Side-chain edits in a nanobody designed against a minor tail protein

The target was a minor tail protein, possibly a single domain of it, with the sequence: MSYTVDDITNLATTFVAPGIAWEGLYNLLQMGASVGLPGIGIATLVEAHTPEKEEGARMPQAYFVFEVRSFSGVRHFKHCGYVTSYDGIHWGGDTFEVKAAPVQKNDWRSI

The starting nanobody, numbered sequentially along its chain, was: QVQLQESGGGLVQAGGSLRLSCAASGNISSTNDIGWYRQAPGKEREFVAAIYYGDRTEYADSVKGRFTISRDNAKNTVYLQMNSLKPEDTAVYYCASGLMEYWGQGTQVTVSS

Here is the predicted structure of the unmutated complex.
């Protein structure tokens, strides 16, 4: 039986304490570490979007994408959070399985 | 260091059964997760089955319902029970640990029609 997003979420809550477990995972991943997820596979960072807070702006959304490698293959997951003026990034958002999608950019050239 | 030893391969008629064993020794954390792969001549190695810490299992679609992976922790050995064998199951079977960092030498399985 393949593992689920819930299996990942449950493991993430055991890294430090409930409510800050995702901060611990993110900190290890953004440092370039590979993180073992017992019973699942190995996580590594793919990308992160952690914008700086602007004066007077709403709390910007943040996320990171990590891959999980197992014997059967590789899957990708996105975990969401938001930027606060007092605590940096709060990684209290949802987690989704995701897939890369190419973005097409036009390059307009003179004739 | 991790050492993996496969055994149990052989020649069997289609419809028959075999049980492969993967005996592991060395770094115990690297042997918590064991995967089986197979490679037929002229083909790429393909995933067959895996067992993870906590005994979660995975199977390739081509073997689901026919193959069963299990573990005997007392013997530090993982088993692959192969039932209803078909000629297309003919291959060298390898076990791996450390998410494919360590590999055994392989055991030949030949299924005759």

All structures and binding outcomes described here were predicted by computation, and none was measured in an assay.

The first mutant carried T31->G in the binder's CDR1, where threonine made no steady contact with the target. Evaluation of this edit suggested essentially unchanged binding. Glycine made no steady contact either, so the lost side chain had probably contributed little. The starting design remained the baseline.

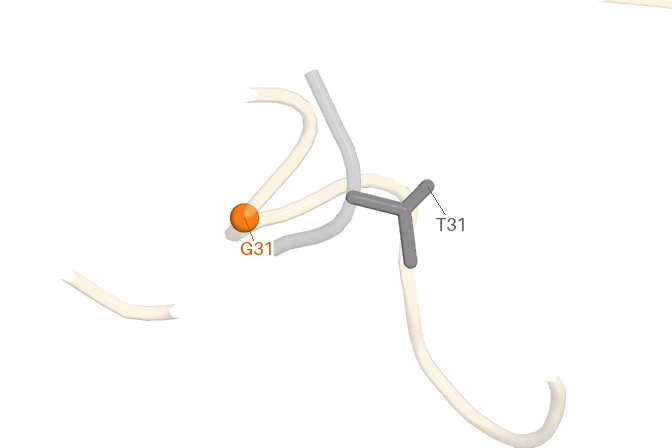
Binder edit T31->G, with the old side chain in gray and the new residue in orange; target residues, blue in the close-ups, are too distant to appear here. Throughout, dashed lines are the polar contacts of just the one model drawn; the text goes by what most predictions agree on, which may be fewer bonds.

R56->N replaced a CDR2 arginine that hydrogen-bonded to the backbone of target M1 and G39 and lay against target Y3. Predicted affinity after the edit stood far below that of the baseline. The mutant could not be placed reliably on the target and was dropped. Asparagine can donate hydrogen bonds, but it probably lacked the reach to bridge two separate stretches of target backbone.

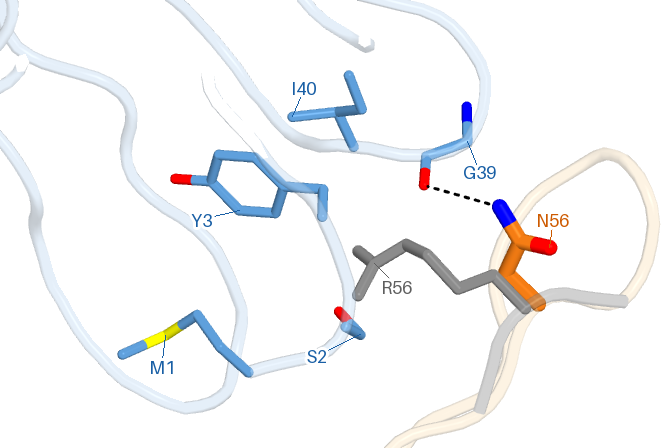
Binder edit R56->N with target M1, S2, Y3, G39 and I40.

E58->A removed a CDR2 carboxylate that formed a hydrogen bond with target S72. With this edit, the binder was expected to bind much less strongly, and the baseline was kept. No dependable binding arrangement emerged. The methyl group of alanine cannot accept a hydrogen bond, which suggested that this one polar contact helped to position the binder.

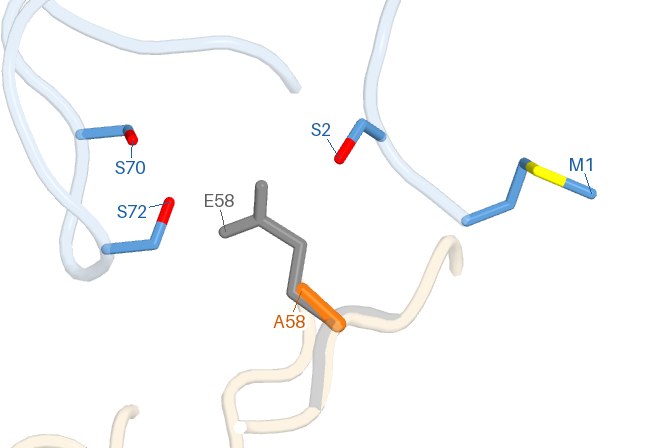
Binder edit E58->A, overlaid on the baseline pose, with target M1, S2, S70 and S72.

In CDR3, M100->P replaced a methionine that rested against target F71. The calculations suggested better binding to the target. Proline preserved the F71 contact, and binder Y52 additionally reached target I40. The proline ring may have stiffened CDR3 while still offering a nonpolar surface to the phenyl group. This mutant became the baseline.

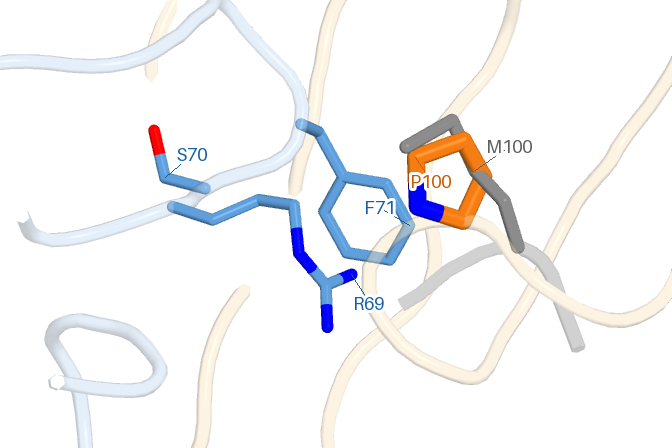
Binder edit M100->P with target R69, S70 and F71.

Y52->T altered a CDR2 tyrosine that touched target G39, I40, S70 and F71 and hydrogen-bonded to the F71 backbone. Computed affinity fell far below that of the baseline. The position of the mutant on the target was uncertain, and the edit was discarded. Threonine has a hydroxyl, but it was probably too short to supply either the same hydrogen bond or the broad surface of the ring.

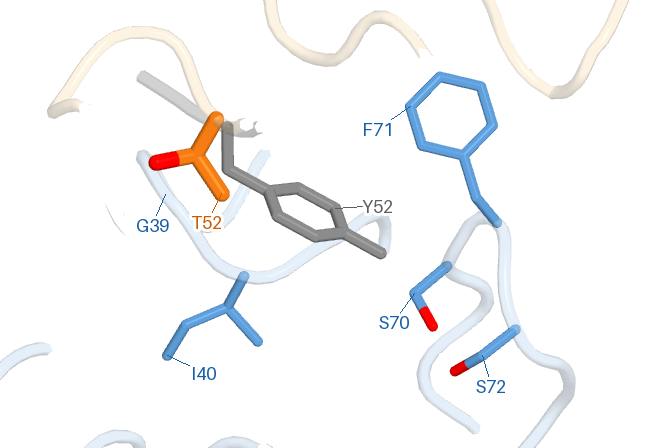
Binder edit Y52->T, overlaid on the baseline pose, with target G39, I40, S70, F71 and S72.

E58->M exchanged the binder glutamate that bonded to target S72 for a nonpolar residue of similar length. This mutant was predicted to bind far less strongly and was not kept. It yielded no trustworthy model of the complex. Methionine is a poor hydrogen-bond acceptor, so length alone apparently could not stand in for the carboxylate.

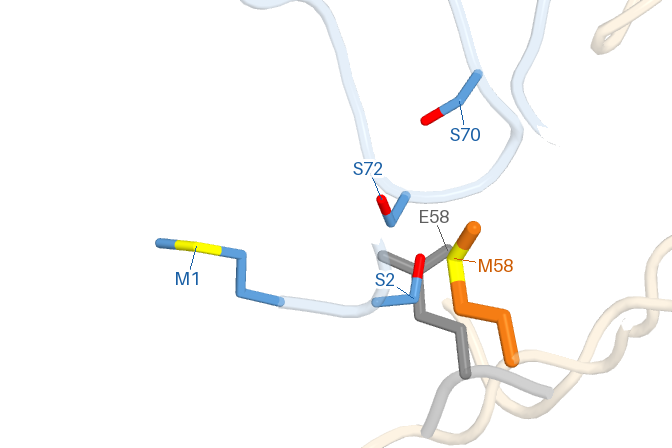
Binder edit E58->M with target M1, S2, S70 and S72.

E58->W put a large aromatic residue in place of the same partner of target S72. Modelling suggested much poorer binding, and glutamate was retained. The binding geometry was again unresolved. Small, flexible and bulky replacements had now given the same result, which pointed to their shared loss of a good hydrogen-bond acceptor more than to their size.

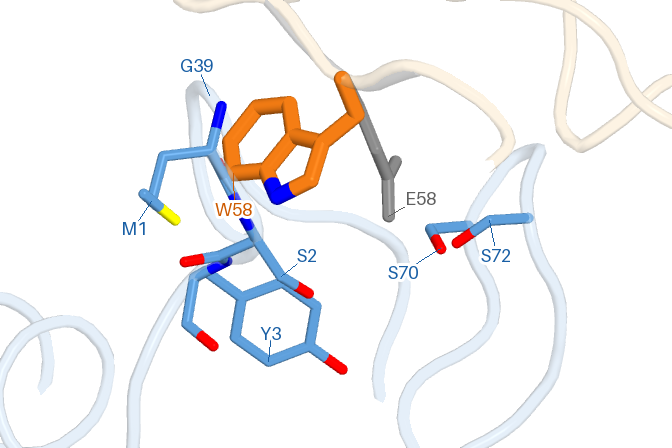
Binder edit E58->W, overlaid on the baseline pose, with target M1, S2, Y3, G39, S70 and S72.

R56->H changed the CDR2 arginine, which in this baseline was hydrogen-bonded to the backbone of target G39. Predicted affinity stood well below that of the baseline. No reliable complex was obtained, and the edit was set aside. Histidine, like asparagine, is shorter than arginine and usually uncharged, so the site probably depended on a long, positively charged donor.

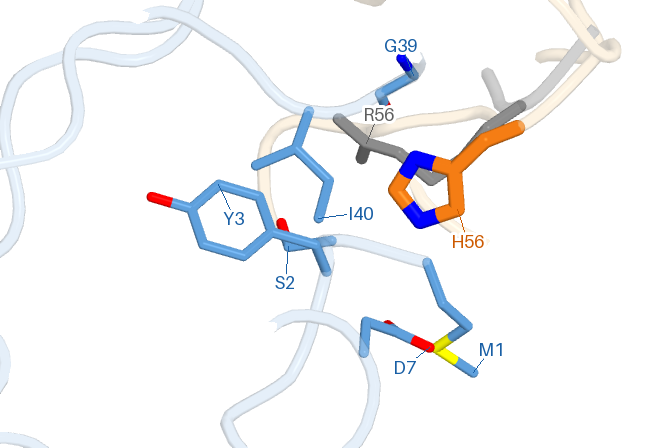
Binder edit R56->H with target M1, S2, Y3, D7, G39 and I40.

L99->F enlarged a CDR3 leucine that lay against target G41, I42, S70 and F71. Edited in this way, the binder was expected to bind more strongly. Phenylalanine kept those contacts and added target I40, and the backbones of binder F99 and P100 both formed hydrogen bonds with target R69. Binder Y53 lost its contact with target P38. The flat ring probably covered the target strands more fully, helped by the absence of a side chain at G41, and may have settled CDR3 beside R69. The new baseline carried both M100->P and L99->F.

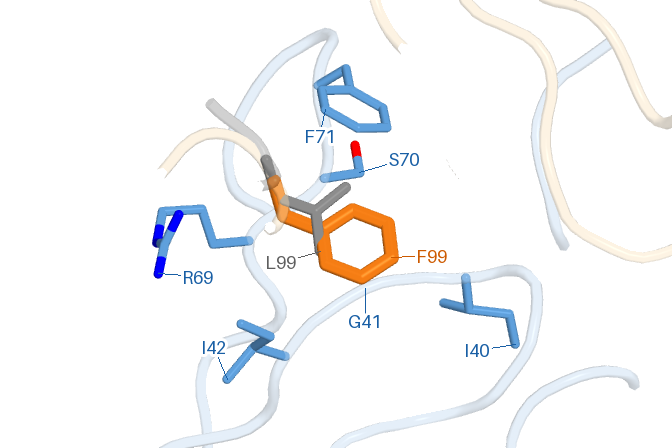
Binder edit L99->F with target I40, G41, I42, R69, S70 and F71.

Y52->V substituted a small branched residue for the CDR2 tyrosine that spanned target G39, I40, S70 and F71. The prediction indicated far poorer binding, so the baseline stood. Valine still touched G39 and F71 but lost I40, S70 and the hydrogen bond to the F71 backbone. A new contact between binder E58 and target S2 evidently did not compensate. As with threonine, a short side chain seemed unable to do the work of tyrosine.

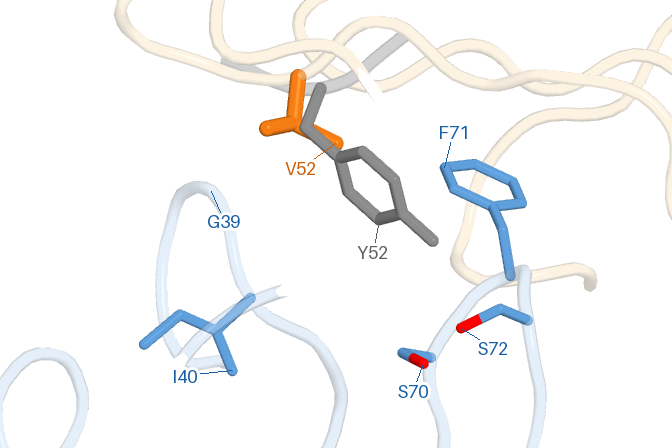
Binder edit Y52->V with target G39, I40, S70, F71 and S72.

D33->P replaced a CDR1 aspartate that sat against target F71. Modelled affinity was far below that of the baseline. The mutant had no well-defined placement and was dropped. Proline removes a backbone NH and restricts backbone angles, so it may have distorted this wall of the F71 site, although loss of the aspartate itself could also have mattered.

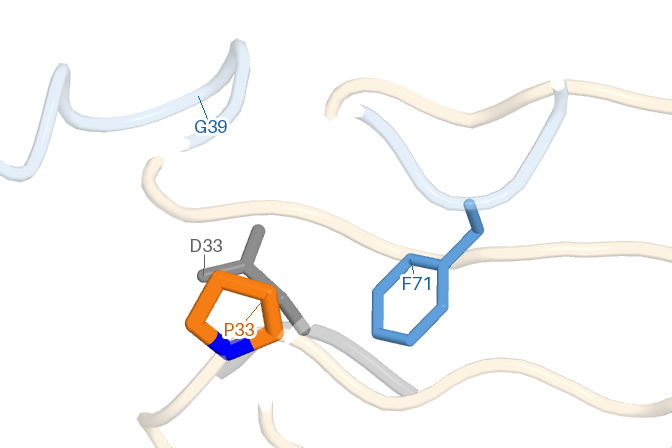
Binder edit D33->P with target G39 and F71.

G98->S added a side chain to a CDR3 glycine whose backbone hydrogen-bonded to target R69. The resulting binder was predicted to bind much less strongly and was not carried forward. Serine touched target F71, but the bond to R69 disappeared. Binder Y52 lost target I40 and S70, while binder F99 lost I40 and gained target G36, and binder R56 gained target S2. Even a small side chain thus appeared to push the neighboring aromatic residues out of position.

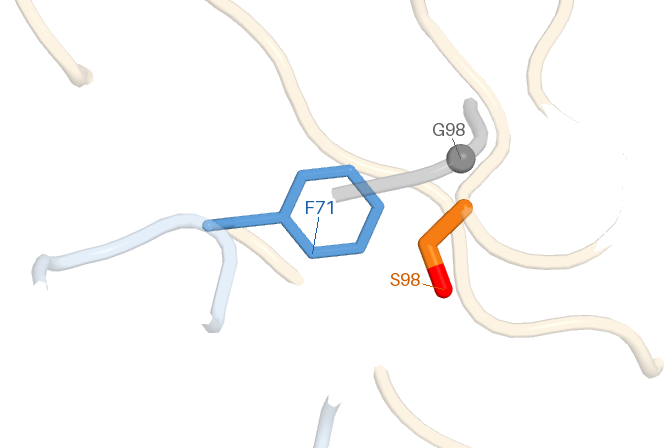
Binder edit G98->S with target F71.

I34->K introduced a charged residue in CDR1, where isoleucine only grazed target F71. Computation suggested much weaker binding, and the baseline was unchanged. The mutant could not be positioned with confidence. So slight a contact did not explain the result. This position usually points into the nanobody core, where a lysine might disturb the support for the binding loops.

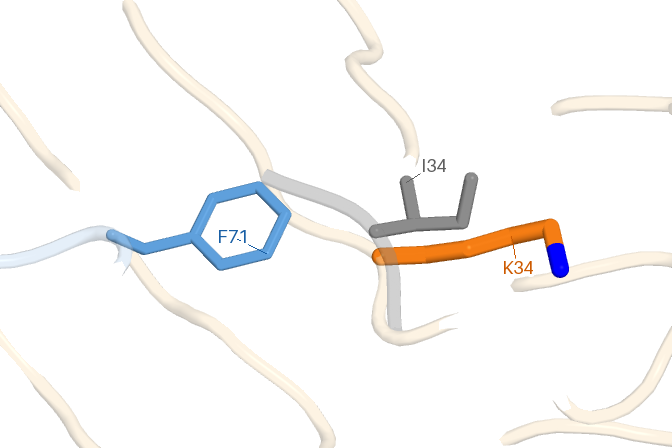
Binder edit I34->K with target F71.

G98->E placed a longer, acidic residue at the CDR3 glycine that bonded to target R69 through its backbone. Expected affinity stood far below that of the baseline, and glycine was kept. Glutamate contacted target I42, S70 and F71 and hydrogen-bonded to the F71 backbone. Binder D33 also gained a bond to the target G39 backbone, and binder F99 reached target G36 and P38. However, the R69 bond was lost, Y52 again left I40 and S70, and F99 again left I40. The same losses with serine and glutamate suggested that a side chain here disrupted the fit, whatever contacts it added.

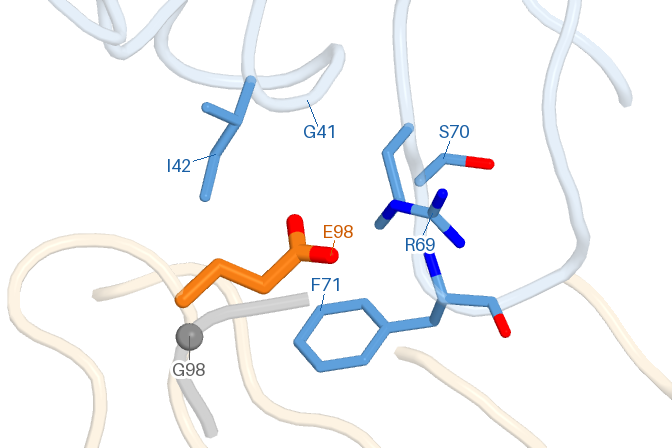
Binder edit G98->E with target G41, I42, R69, S70 and F71.

Y52->W enlarged the CDR2 ring that touched target G39, I40, S70 and F71 and bonded to the F71 backbone. With this edit, binding was predicted to be far weaker. No convincing complex was found, and the mutant was discarded. Tryptophan is aromatic but wider, and its donor lies in a different place. Together with threonine and valine, it suggested a need for the particular shape and terminal hydroxyl of tyrosine.

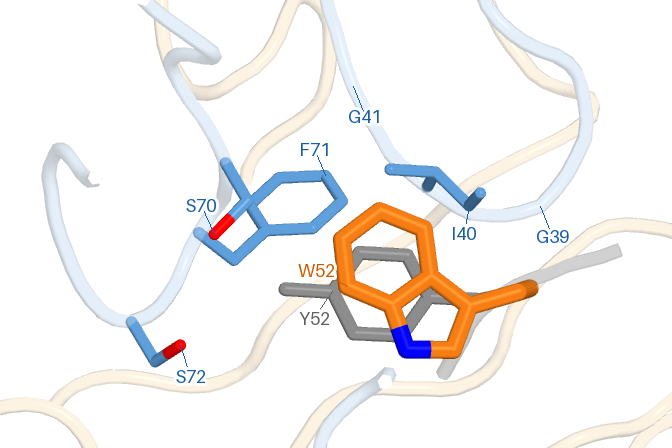
Binder edit Y52->W with target G39, I40, G41, S70, F71 and S72.

A96->P changed an alanine at the base of CDR3 that made only marginal contact with target F71. Modelling pointed to much poorer binding, so alanine stayed. The placement of the mutant was unreliable. Direct contacts offered little explanation, but proline may have disrupted the backbone hydrogen bonding of the strand leading into CDR3.

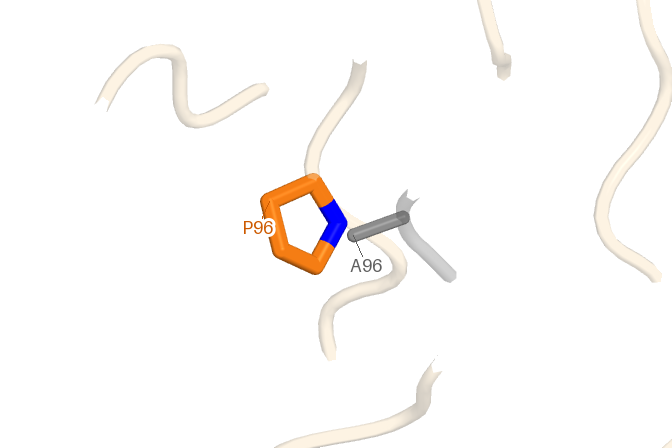
Binder edit A96->P, with no target residue near enough to be drawn.

I34->W put a bulky ring at the CDR1 isoleucine that brushed target F71. Computed affinity lay far below that of the baseline, and the edit was not adopted. Tryptophan also hardly reached F71. Binder Y53 regained target P38, but binder Y52 lost target I40, and binder F99 lost target I40 and G41. Like lysine, tryptophan probably fitted poorly in a position that supported the binding surface from beneath.

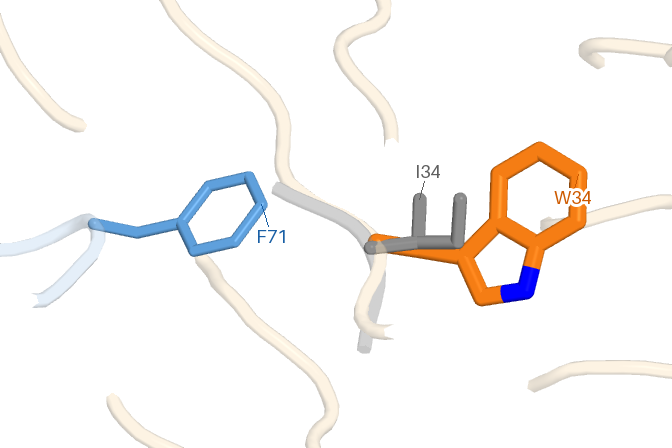
Binder edit I34->W with target F71.

F99->P replaced the CDR3 ring that covered target I40, G41, I42, S70 and F71, at a residue whose backbone bonded to target R69. This binder was expected to bind far less strongly and was dropped. Proline touched only I42 and R69, and the backbone bonds from both binder positions 99 and 100 to R69 were gone. The order of phenylalanine, leucine and proline was consistent with a preference for a broad hydrophobic side chain, though proline probably also bent the loop.

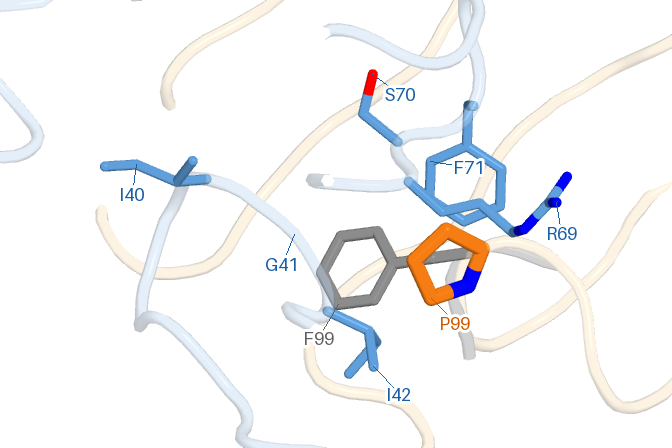
Binder edit F99->P with target I40, G41, I42, R69, S70 and F71.

T57->V swapped a hydroxyl for a methyl group at a CDR2 residue that formed a backbone-to-backbone hydrogen bond with target M1. The calculations suggested about the same binding as the baseline, which was retained. Valine preserved that bond, and binder E58 gained a contact with target S2. The edit was probably tolerated because the interaction ran through the main chain and the two side chains are similar in shape.

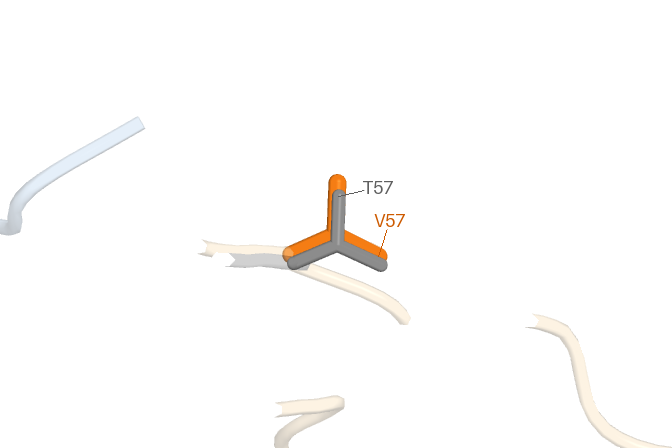
Binder edit T57->V, with no target residue within drawing range.

The best design overall combined M100->P and L99->F. It was predicted to bind far better than the starting nanobody, with moderate confidence in the modelled interface, and its sequence was: QVQLQESGGGLVQAGGSLRLSCAASGNISSTNDIGWYRQAPGKEREFVAAIYYGDRTEYADSVKGRFTISRDNAKNTVYLQMNSLKPEDTAVYYCASGFPEYWGQGTQVTVSS

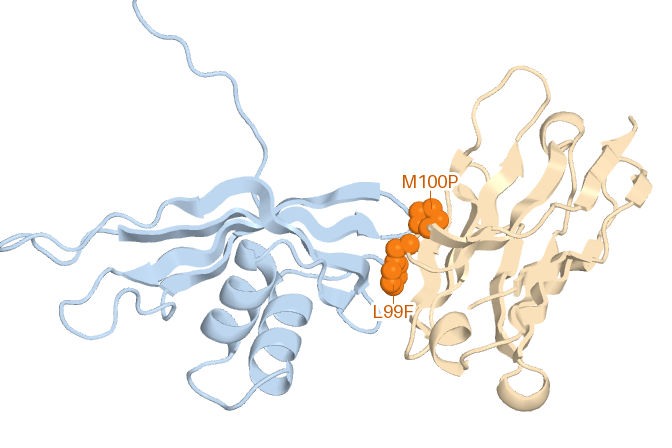
The whole final complex, with the target in pale blue, the binder in pale orange and the side chains that differ from the start as orange spheres.

Taken together, the predictions favored a binder that surrounded the loop residue F71 of the target and covered the adjacent strands. Binder D33, Y37, F47, A50, Y52, F99 and P100 all touched F71, and the tyrosines Y37 and Y52 also hydrogen-bonded to its backbone, although Y37, F47 and A50 were never varied. In CDR3, the preferred pattern was glycine at 98, a broad aromatic ring at 99 over target I40, G41 and I42, and proline at 100, with all three backbones bonded to target R69. In CDR2, the models favored tyrosine at 52, the long donor arginine at 56 for the backbone of target M1 and G39, and a carboxylate at 58 for target S72.

Binder positions 31 and 57 tolerated the single edit tried at each, without a predicted gain. The predictions argued against smaller or bulkier residues at 52, shorter donors at 56, nonpolar residues at 58, charge or bulk at 34, a side chain at 98, and proline at 33, 96 or 99.